# Fitting a helical minibinder to an archaeal NYN domain

The surface covered by this 76-residue minibinder was a mostly helical patch on an archaeal NYN domain-containing protein. Methionine, isoleucine, leucine and valine side chains ran through its middle, bordered by acidic and basic residues. The binder faced it with three helices.

Target sequence: MNTNIYKPESNDNINMLPGNPKGLPDESYSHETLVFIDANFLSKVSYHFGEGKYLVYDLIKFSNYLSKKQKLNCKDIFYYTAPPFMSEISKKDEENKIEGYSRFVNKLSKKGVIIREGRCQRLKIDDKYVYHQKAVDILLAMDLMKVPIKYPDIKKIILIASDSDFVPVIMSLEEEGIKTILYTYYEEKRNTNLSRSNYLIKSVHKYVKLNLEDFTSCPIIKDDSTHKNKGPEVGDKT

Starting binder sequence: SIELTPAAQELYDFLMSISPERRERFMRVLVALAESKARKAGAENPDEEALQILAEFVGDDPELVALSREIMARRQ

Structure prediction before any mutation:
């Protein structure tokens, strides 16, 4: 009855000085979040659940859906990606992938998604070529480190990733009072491109394993009406 | 000298706009990331590969390079 914490009244709220350790209902203002997406990781998960094809879903709806499951409101979506690799002699399917990539990224950008692009690099390791995106995780880490300064009211962020290289920045955010909620995925089978990262999982405030329903709950409406549910490159279905 | 991407120029400008104490904290994280990437790539000289990676994303400003080398030396 007597611990009336607040009336965020206009006049007396200025004096939130040392004698008032609970000057506010802060938790109501910490319901906003930012969603940071490792696009390469998310595409691997999509391809896995799609059993050899990419799932068709609305990325913005997906980011909002995952935020709502944590009782958070998504303020901004950051998407970290790189254009597809193009060989020295470009092929028609590589050209088509780059065109599709550009249309997808441009559509997301026009809808307010913040796109950060690294580059795709080819390395030779153990006598075979390995492709990975350089700079993408550094760009993501840099943006995460800016959160305490650029978004002082954000107390929780959502990260969609699986790479333990993010642990140093996650620990830095925790020291700044910002908790990381990780959406990730891993197979129980070892030695796949979706392996479990115990180091990453142990470093976050909370982690959630993605499932197929997370994607199917976020369908694209109207954009694919001419192709129904087959996706943009699949021919007519019936 | 290397031209920075727009994102890298933004980060460099940001790093130079904050206090030296905050800059050092940010650089400790970036160095740790670059070191991990250099190690995973199997570089013959991991420290120099890490500096090359950092230069691509924050530039090769002598102050930042010196700070990066200092951070790397303390971790050894």

Every structure here, and every gain, loss or lack of change, was computed rather than measured. Each trial edited the reference, meaning the best design up to that point, and was compared with it.

## Helix 2 and its neighbors in helix 1

Trial 1 made the edits R22→H and K40→F at opposite ends of helix 2. R22 had rested against target I149 and formed a salt bridge with E176, while K40 had paired with target D163 and D165. Predicted binding was reduced. H22 only grazed I149, and F40 found no lasting partner. Losing charge pairs probably mattered, though the cost could not be assigned to either end.

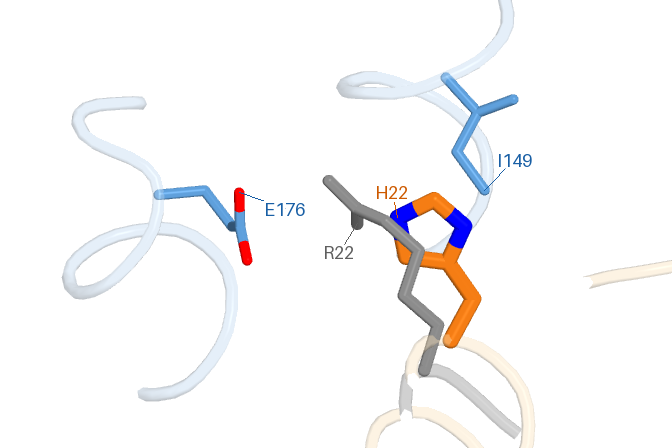
R22→H near target I149 and E176, with the old side chain in gray, the new one in orange and target residues in blue. The close-ups each come from a single predicted structure, whose polar contacts are dashed; only those that persist from model to model count as bonds in the text.

Trial 2 changed the middle of that helix with L30→R and L33→A. L30 had lain against target M142 and M145, and L33 against D165. Computed binding went down sharply. R30 met target I138 instead of the methionines, A33 made no stable contact, and binder F26 and V29 lost touch with I149 and M145, respectively. A charge on a nonpolar surface, together with a shortened neighbor, likely disrupted the central packing.

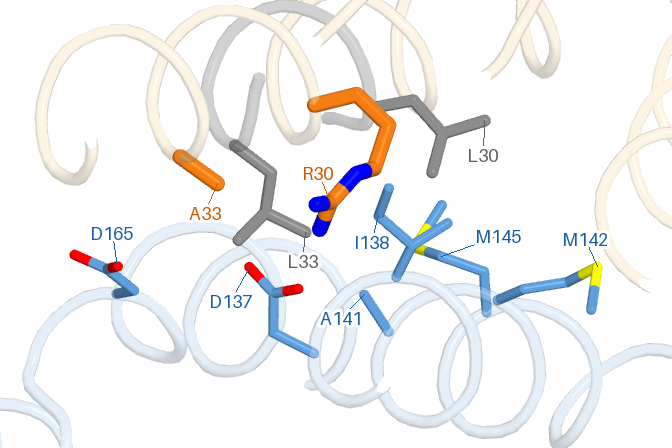
L30→R and L33→A beside target I138, M142, M145 and D165.

Trial 3 combined F14→N in helix 1 with K37→R in helix 2. F14 had touched target K146; K37 had touched I138 and formed a salt bridge with D137. The variant was inferior by the score. N14 lay against target I149, and R37 kept the bridge while also reaching K134. Helix 1 gained contacts with target lysines, but binder L30 lost M142, among other losses. Poorer nonpolar packing may have outweighed the additions.

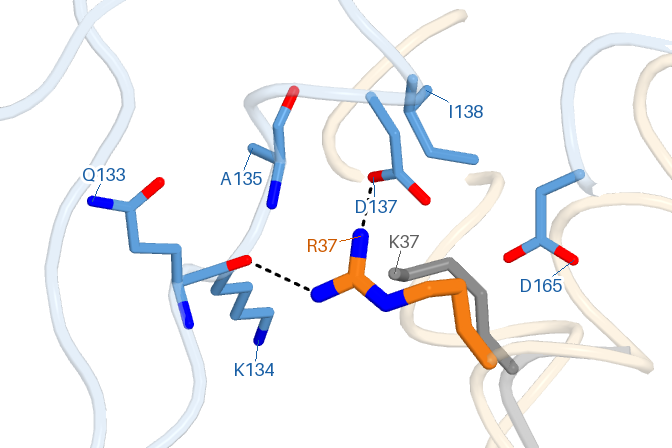
K37→R with target K134, D137 and I138.

In trial 4, R25→H replaced a helix 2 arginine that had formed salt bridges with target E175 and E176. Predicted binding was essentially unchanged, and the starting design remained the reference. H25 made a hydrogen bond to target S172 instead. Salt bridges near water often contribute little net energy, which could explain the even trade.

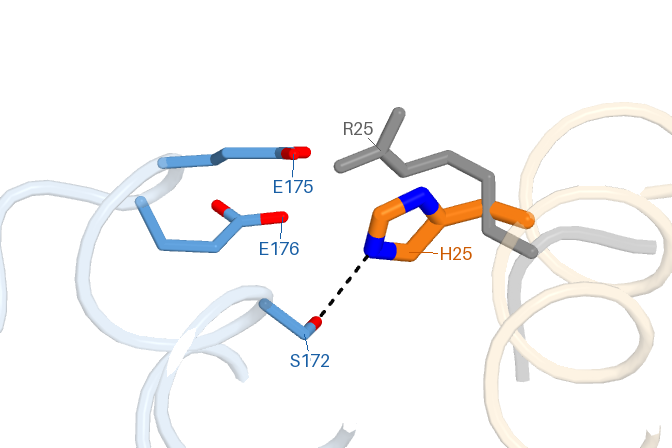
R25→H near target S172, E175 and E176.

Trial 5 tested L33→R alone, at the leucine that had leaned on target D165. This design was predicted to bind far more weakly. Yet R33 formed salt bridges with target D137 and D163, touched I138 and hydrogen-bonded to the backbone of D165, while binder R25 lost its bridge to E175. Fitting a long, charged side chain here and stripping away its water may have cost more than the new bonds returned.

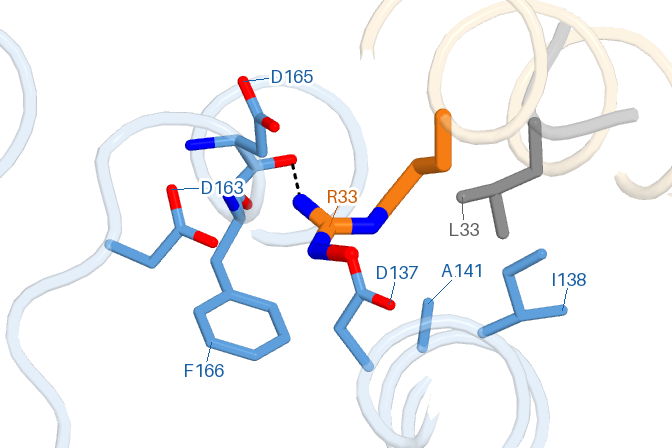
L33→R among target D137, I138, D163 and D165.

## Around the target's methionines

Trial 6 paired L11→N in helix 1 with V29→H in helix 2. L11 had contacted target M142, and V29 had contacted M145 and V169. Computed binding went up, and both edits entered the reference. N11 stayed against M142 and added a hydrogen bond to target K146. H29 kept the valine's partners and reached P168, which binder A32 no longer touched. Each polar replacement preserved packing while adding something, so either could have supplied the gain.

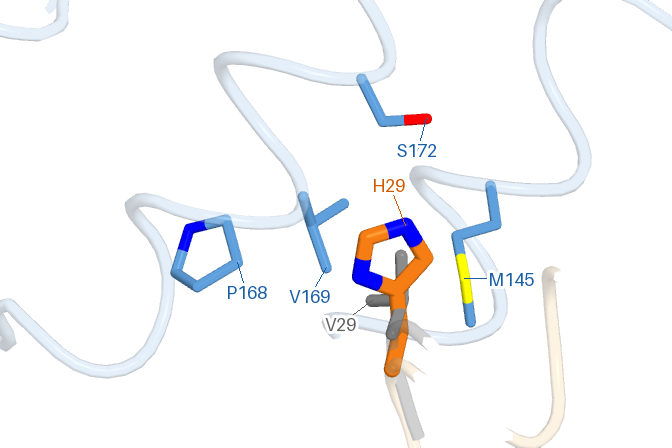
V29→H beside target M145, P168 and V169.

Trial 7 introduced L33→H. In the new reference, this leucine sat against target D137, I138 and D165. Predicted binding was greatly reduced. The histidine contacted target A141, D165 and F166 and hydrogen-bonded to the D165 backbone, leaving D137 and I138 behind. Taken with the arginine and alanine variants, this suggested a site suited to leucine's size and nonpolar shape, despite the acids around it.

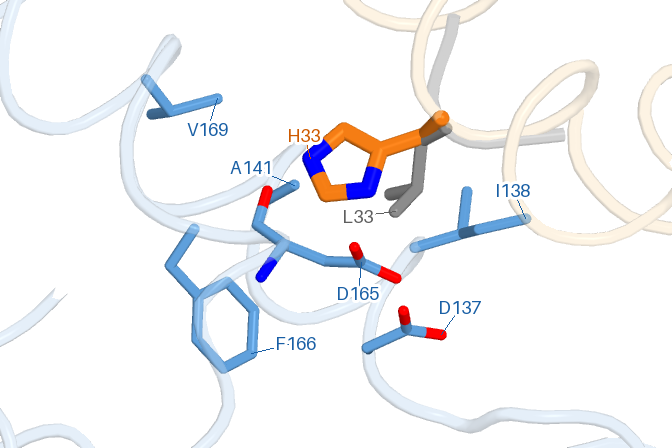
L33→H with target D137, I138, A141, D165 and F166.

Trial 8 joined L30→F in helix 2 to F57→H in helix 3. L30 had covered target M142 and M145, while F57 had touched I138 and L139. The pair was inferior to the reference by the score. Both new residues kept those partners, and H57 added a hydrogen bond to the backbone of target A135. However, binder F14, L15 and F26 all lost M142, even as V58 gained it. The bulkier F30 may have displaced its neighbors, although neither edit was tested alone.

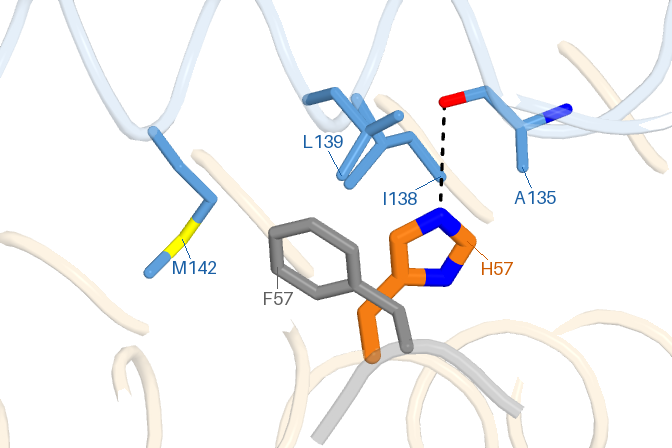
F57→H near target A135, I138 and L139.

Trial 9 made R22→D and F26→W in helix 2. R22 had touched target I149 and paired with E176; F26 had spanned M142, M145, K146 and I149. The result was predicted to bind more weakly. D22 had no persistent partner, W26 missed I149, and binder L15 lost M142. An acid near E176 could have been unfavorable, as could a larger ring in an already well-filled site.

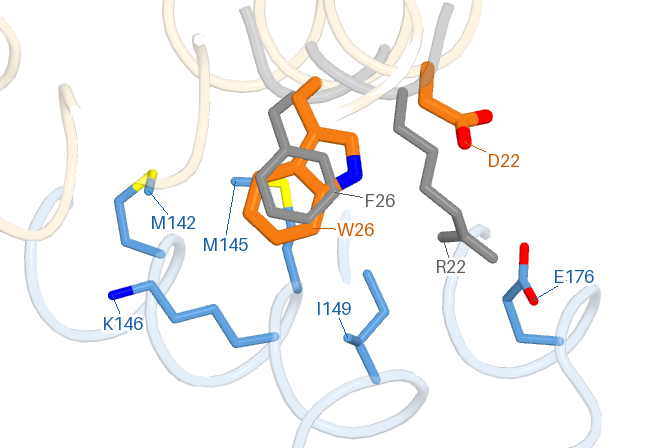
F26→W and R22→D beside target M142, M145, K146, I149 and E176.

In trial 10, F14→E replaced the helix 1 ring that by then lay across target M142, K146, I149 and K150. Computed binding went down steeply. E14 formed salt bridges with both lysines but gave up M142 and I149, and binder L15 also lost M142. Lysine has a long hydrocarbon stem as well as a charged tip, and nonpolar cover for this patch seemed to matter more than matching its charge.

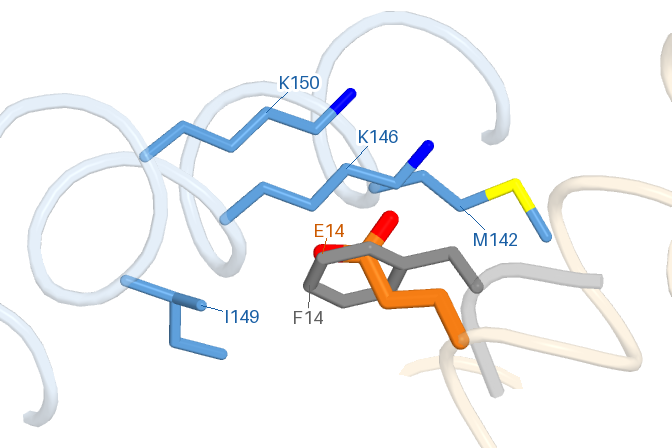
F14→E with target M142, K146, I149 and K150.

## The start of helix 2 and the flanking helices

Trial 11 combined R22→I with R25→H. Both arginines had formed salt bridges with target E176, and R22 had also rested on I149. Predicted binding improved, and both edits were carried forward. I22 only brushed I149, H25 hydrogen-bonded to target S172, and binder F57 regained contact with A135. R25→H had been neutral in the starting design, which hinted at a role for I22, but the contacts offered no clear explanation.

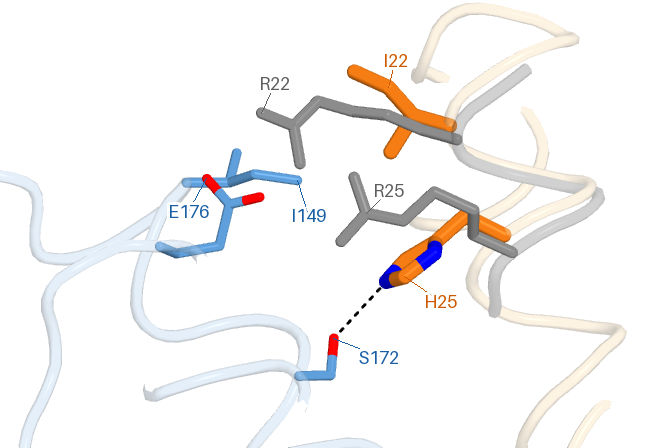
R22→I and R25→H near target I149, S172 and E176.

Trial 12 made N11→F in helix 1 and I53→F in helix 3. N11 had touched target M142 and hydrogen-bonded to K146, while I53 had touched I138. By the score, this design was inferior. F11 contacted both of the asparagine's partners without the hydrogen bond, and F53 added target K134. Meanwhile, binder F14 lost M142 and K150, and L15 lost M142, suggesting that added bulk disturbed the seating of helix 1.

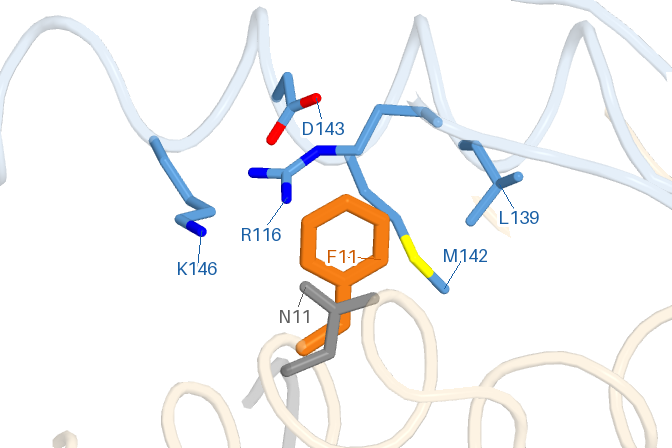
N11→F beside target L139, M142 and K146.

Trial 13 removed a helix 3 side chain with F57→G. The ring had been lying against target A135 and L139. The variant was predicted to bind more tightly and became the reference. G57 made only faint contact with A135, I138 and L139, but binder A7 now reached L139, and Q52 hydrogen-bonded to target K134. Removing the ring may have let helices 1 and 3 settle more comfortably against the target.

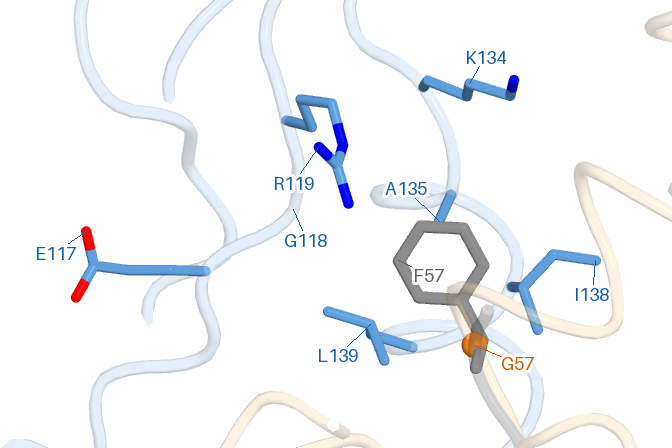
F57→G with target K134, A135, I138 and L139.

## Along helix 2 and across to helix 1

Trial 14 tried H25→R and E35→L in helix 2. H25 had hydrogen-bonded to target S172, whereas E35 had no regular partner on the target. Computed binding stayed about level, so neither edit was kept. R25 recovered its salt bridge with target E176, and L35 remained out of stable contact. As in trial 4, the two polar arrangements at position 25 appeared interchangeable.

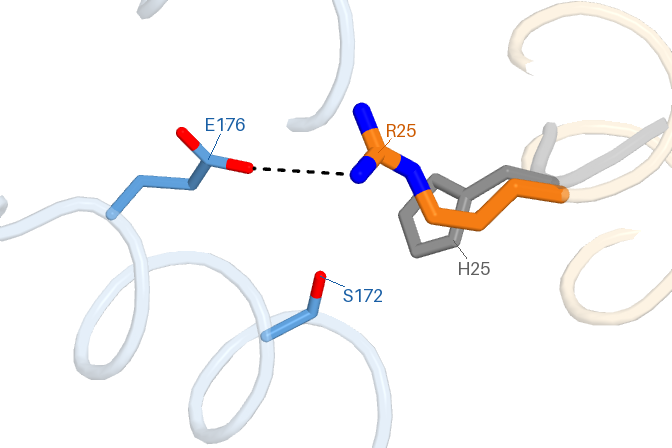
H25→R near target S172 and E176.

Trial 15 paired F26→M in helix 2 with Q52→E in helix 3. F26 had contacted target M142, M145, K146 and I149, and Q52 had lain against K134 with a hydrogen bond. Predicted binding was about the same, and the reference stood. M26 retained only the methionines, while E52 formed a salt bridge with K134. Both edits may have been tolerated, or a gain from one may have masked a loss from the other.

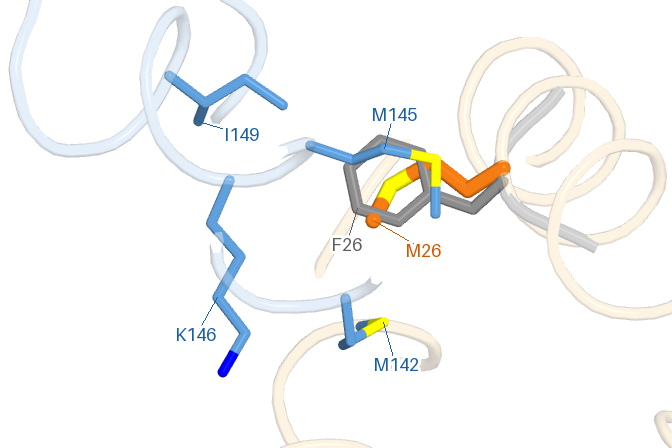
F26→M beside target M142, M145, K146 and I149.

Trial 16 shortened two helix 2 residues with I22→V and S36→G. I22 had skimmed target I149, and S36 had hydrogen-bonded to D165. The variant was neither clearly superior nor inferior by the score and was not adopted. V22 lightly touched target I5 and I149, and G36 lost the hydrogen bond. That bond may have been dispensable because binder lysines also served this acidic patch.

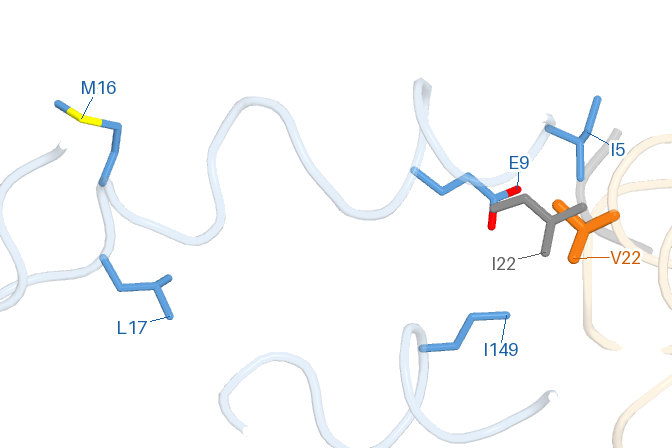
I22→V near target I5 and I149.

Trial 17 made F14→V and L15→M in helix 1. F14 had covered target M142, K146, I149 and K150, and L15 had touched M142. Computed binding hardly moved, leaving the reference in place. Both new residues contacted just M142; elsewhere, binder I22 gained target Y6 and F26 lost K146. Set beside the asparagine and glutamate variants, this suggested that nonpolar character mattered more at position 14 than an aromatic ring, at least with methionine next door.

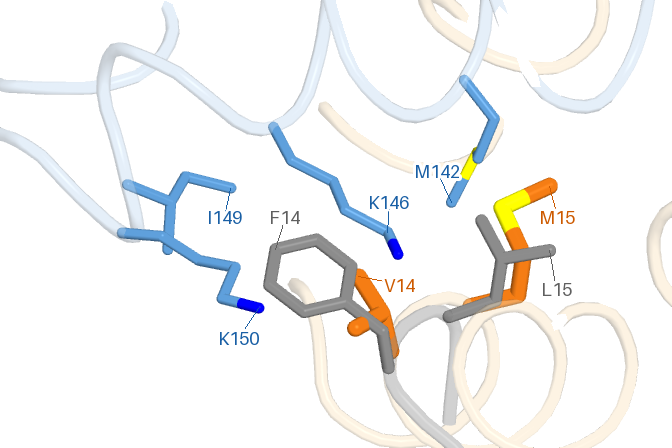
F14→V and L15→M with target M142, K146, I149 and K150.

## The whole interface

The best design overall came from trial 13. It carried L11→N, R22→I, R25→H, V29→H and F57→G, was far superior to the start by the score, and had a confidently predicted interface.

Final binder sequence: SIELTPAAQENYDFLMSISPEIREHFMRHLVALAESKARKAGAENPDEEALQILAEGVGDDPELVALSREIMARRQ

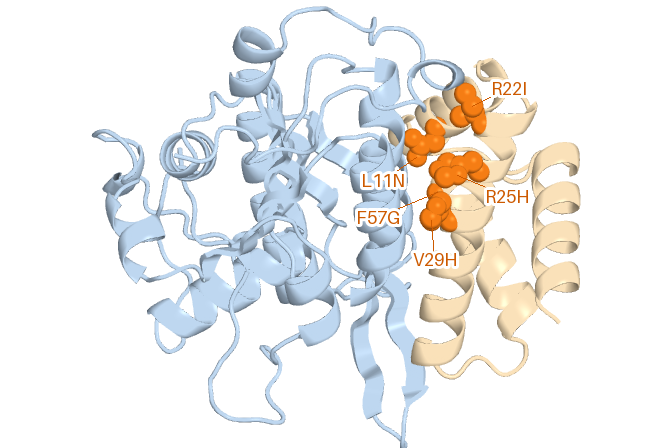
The final complex, with the target in pale blue, the binder in pale orange and side chains that differ from the start as orange spheres.

The predictions favored a nonpolar center, with binder F14, F26 and L30 gathered around target M142 and its neighbors, and L33 against D137, I138 and D165. Position 33 looked the most demanding, since every variant lacking its leucine was predicted to bind far more weakly. Positions 14 and 26 accepted valine and methionine, respectively, in paired edits.

Around that center, the predictions favored polar residues that also packed, N11 and H29 as a pair, along with glycine at 57. Isoleucine or valine served at 22, and histidine or arginine at 25. Binder K37 and K40 matched the acidic patch of target D137, D163 and D165, while E10 and E56 paired with target R116 and R119, though none of these bridges was tested in isolation.

The computed results argued against charged or polar side chains at 14 and 33, even when they formed new salt bridges or hydrogen bonds. Less certainly, because the edits came in pairs, they also argued against arginine at 30 and added aromatic bulk at 11, 26 and 30, where several binder side chains had to share target M142.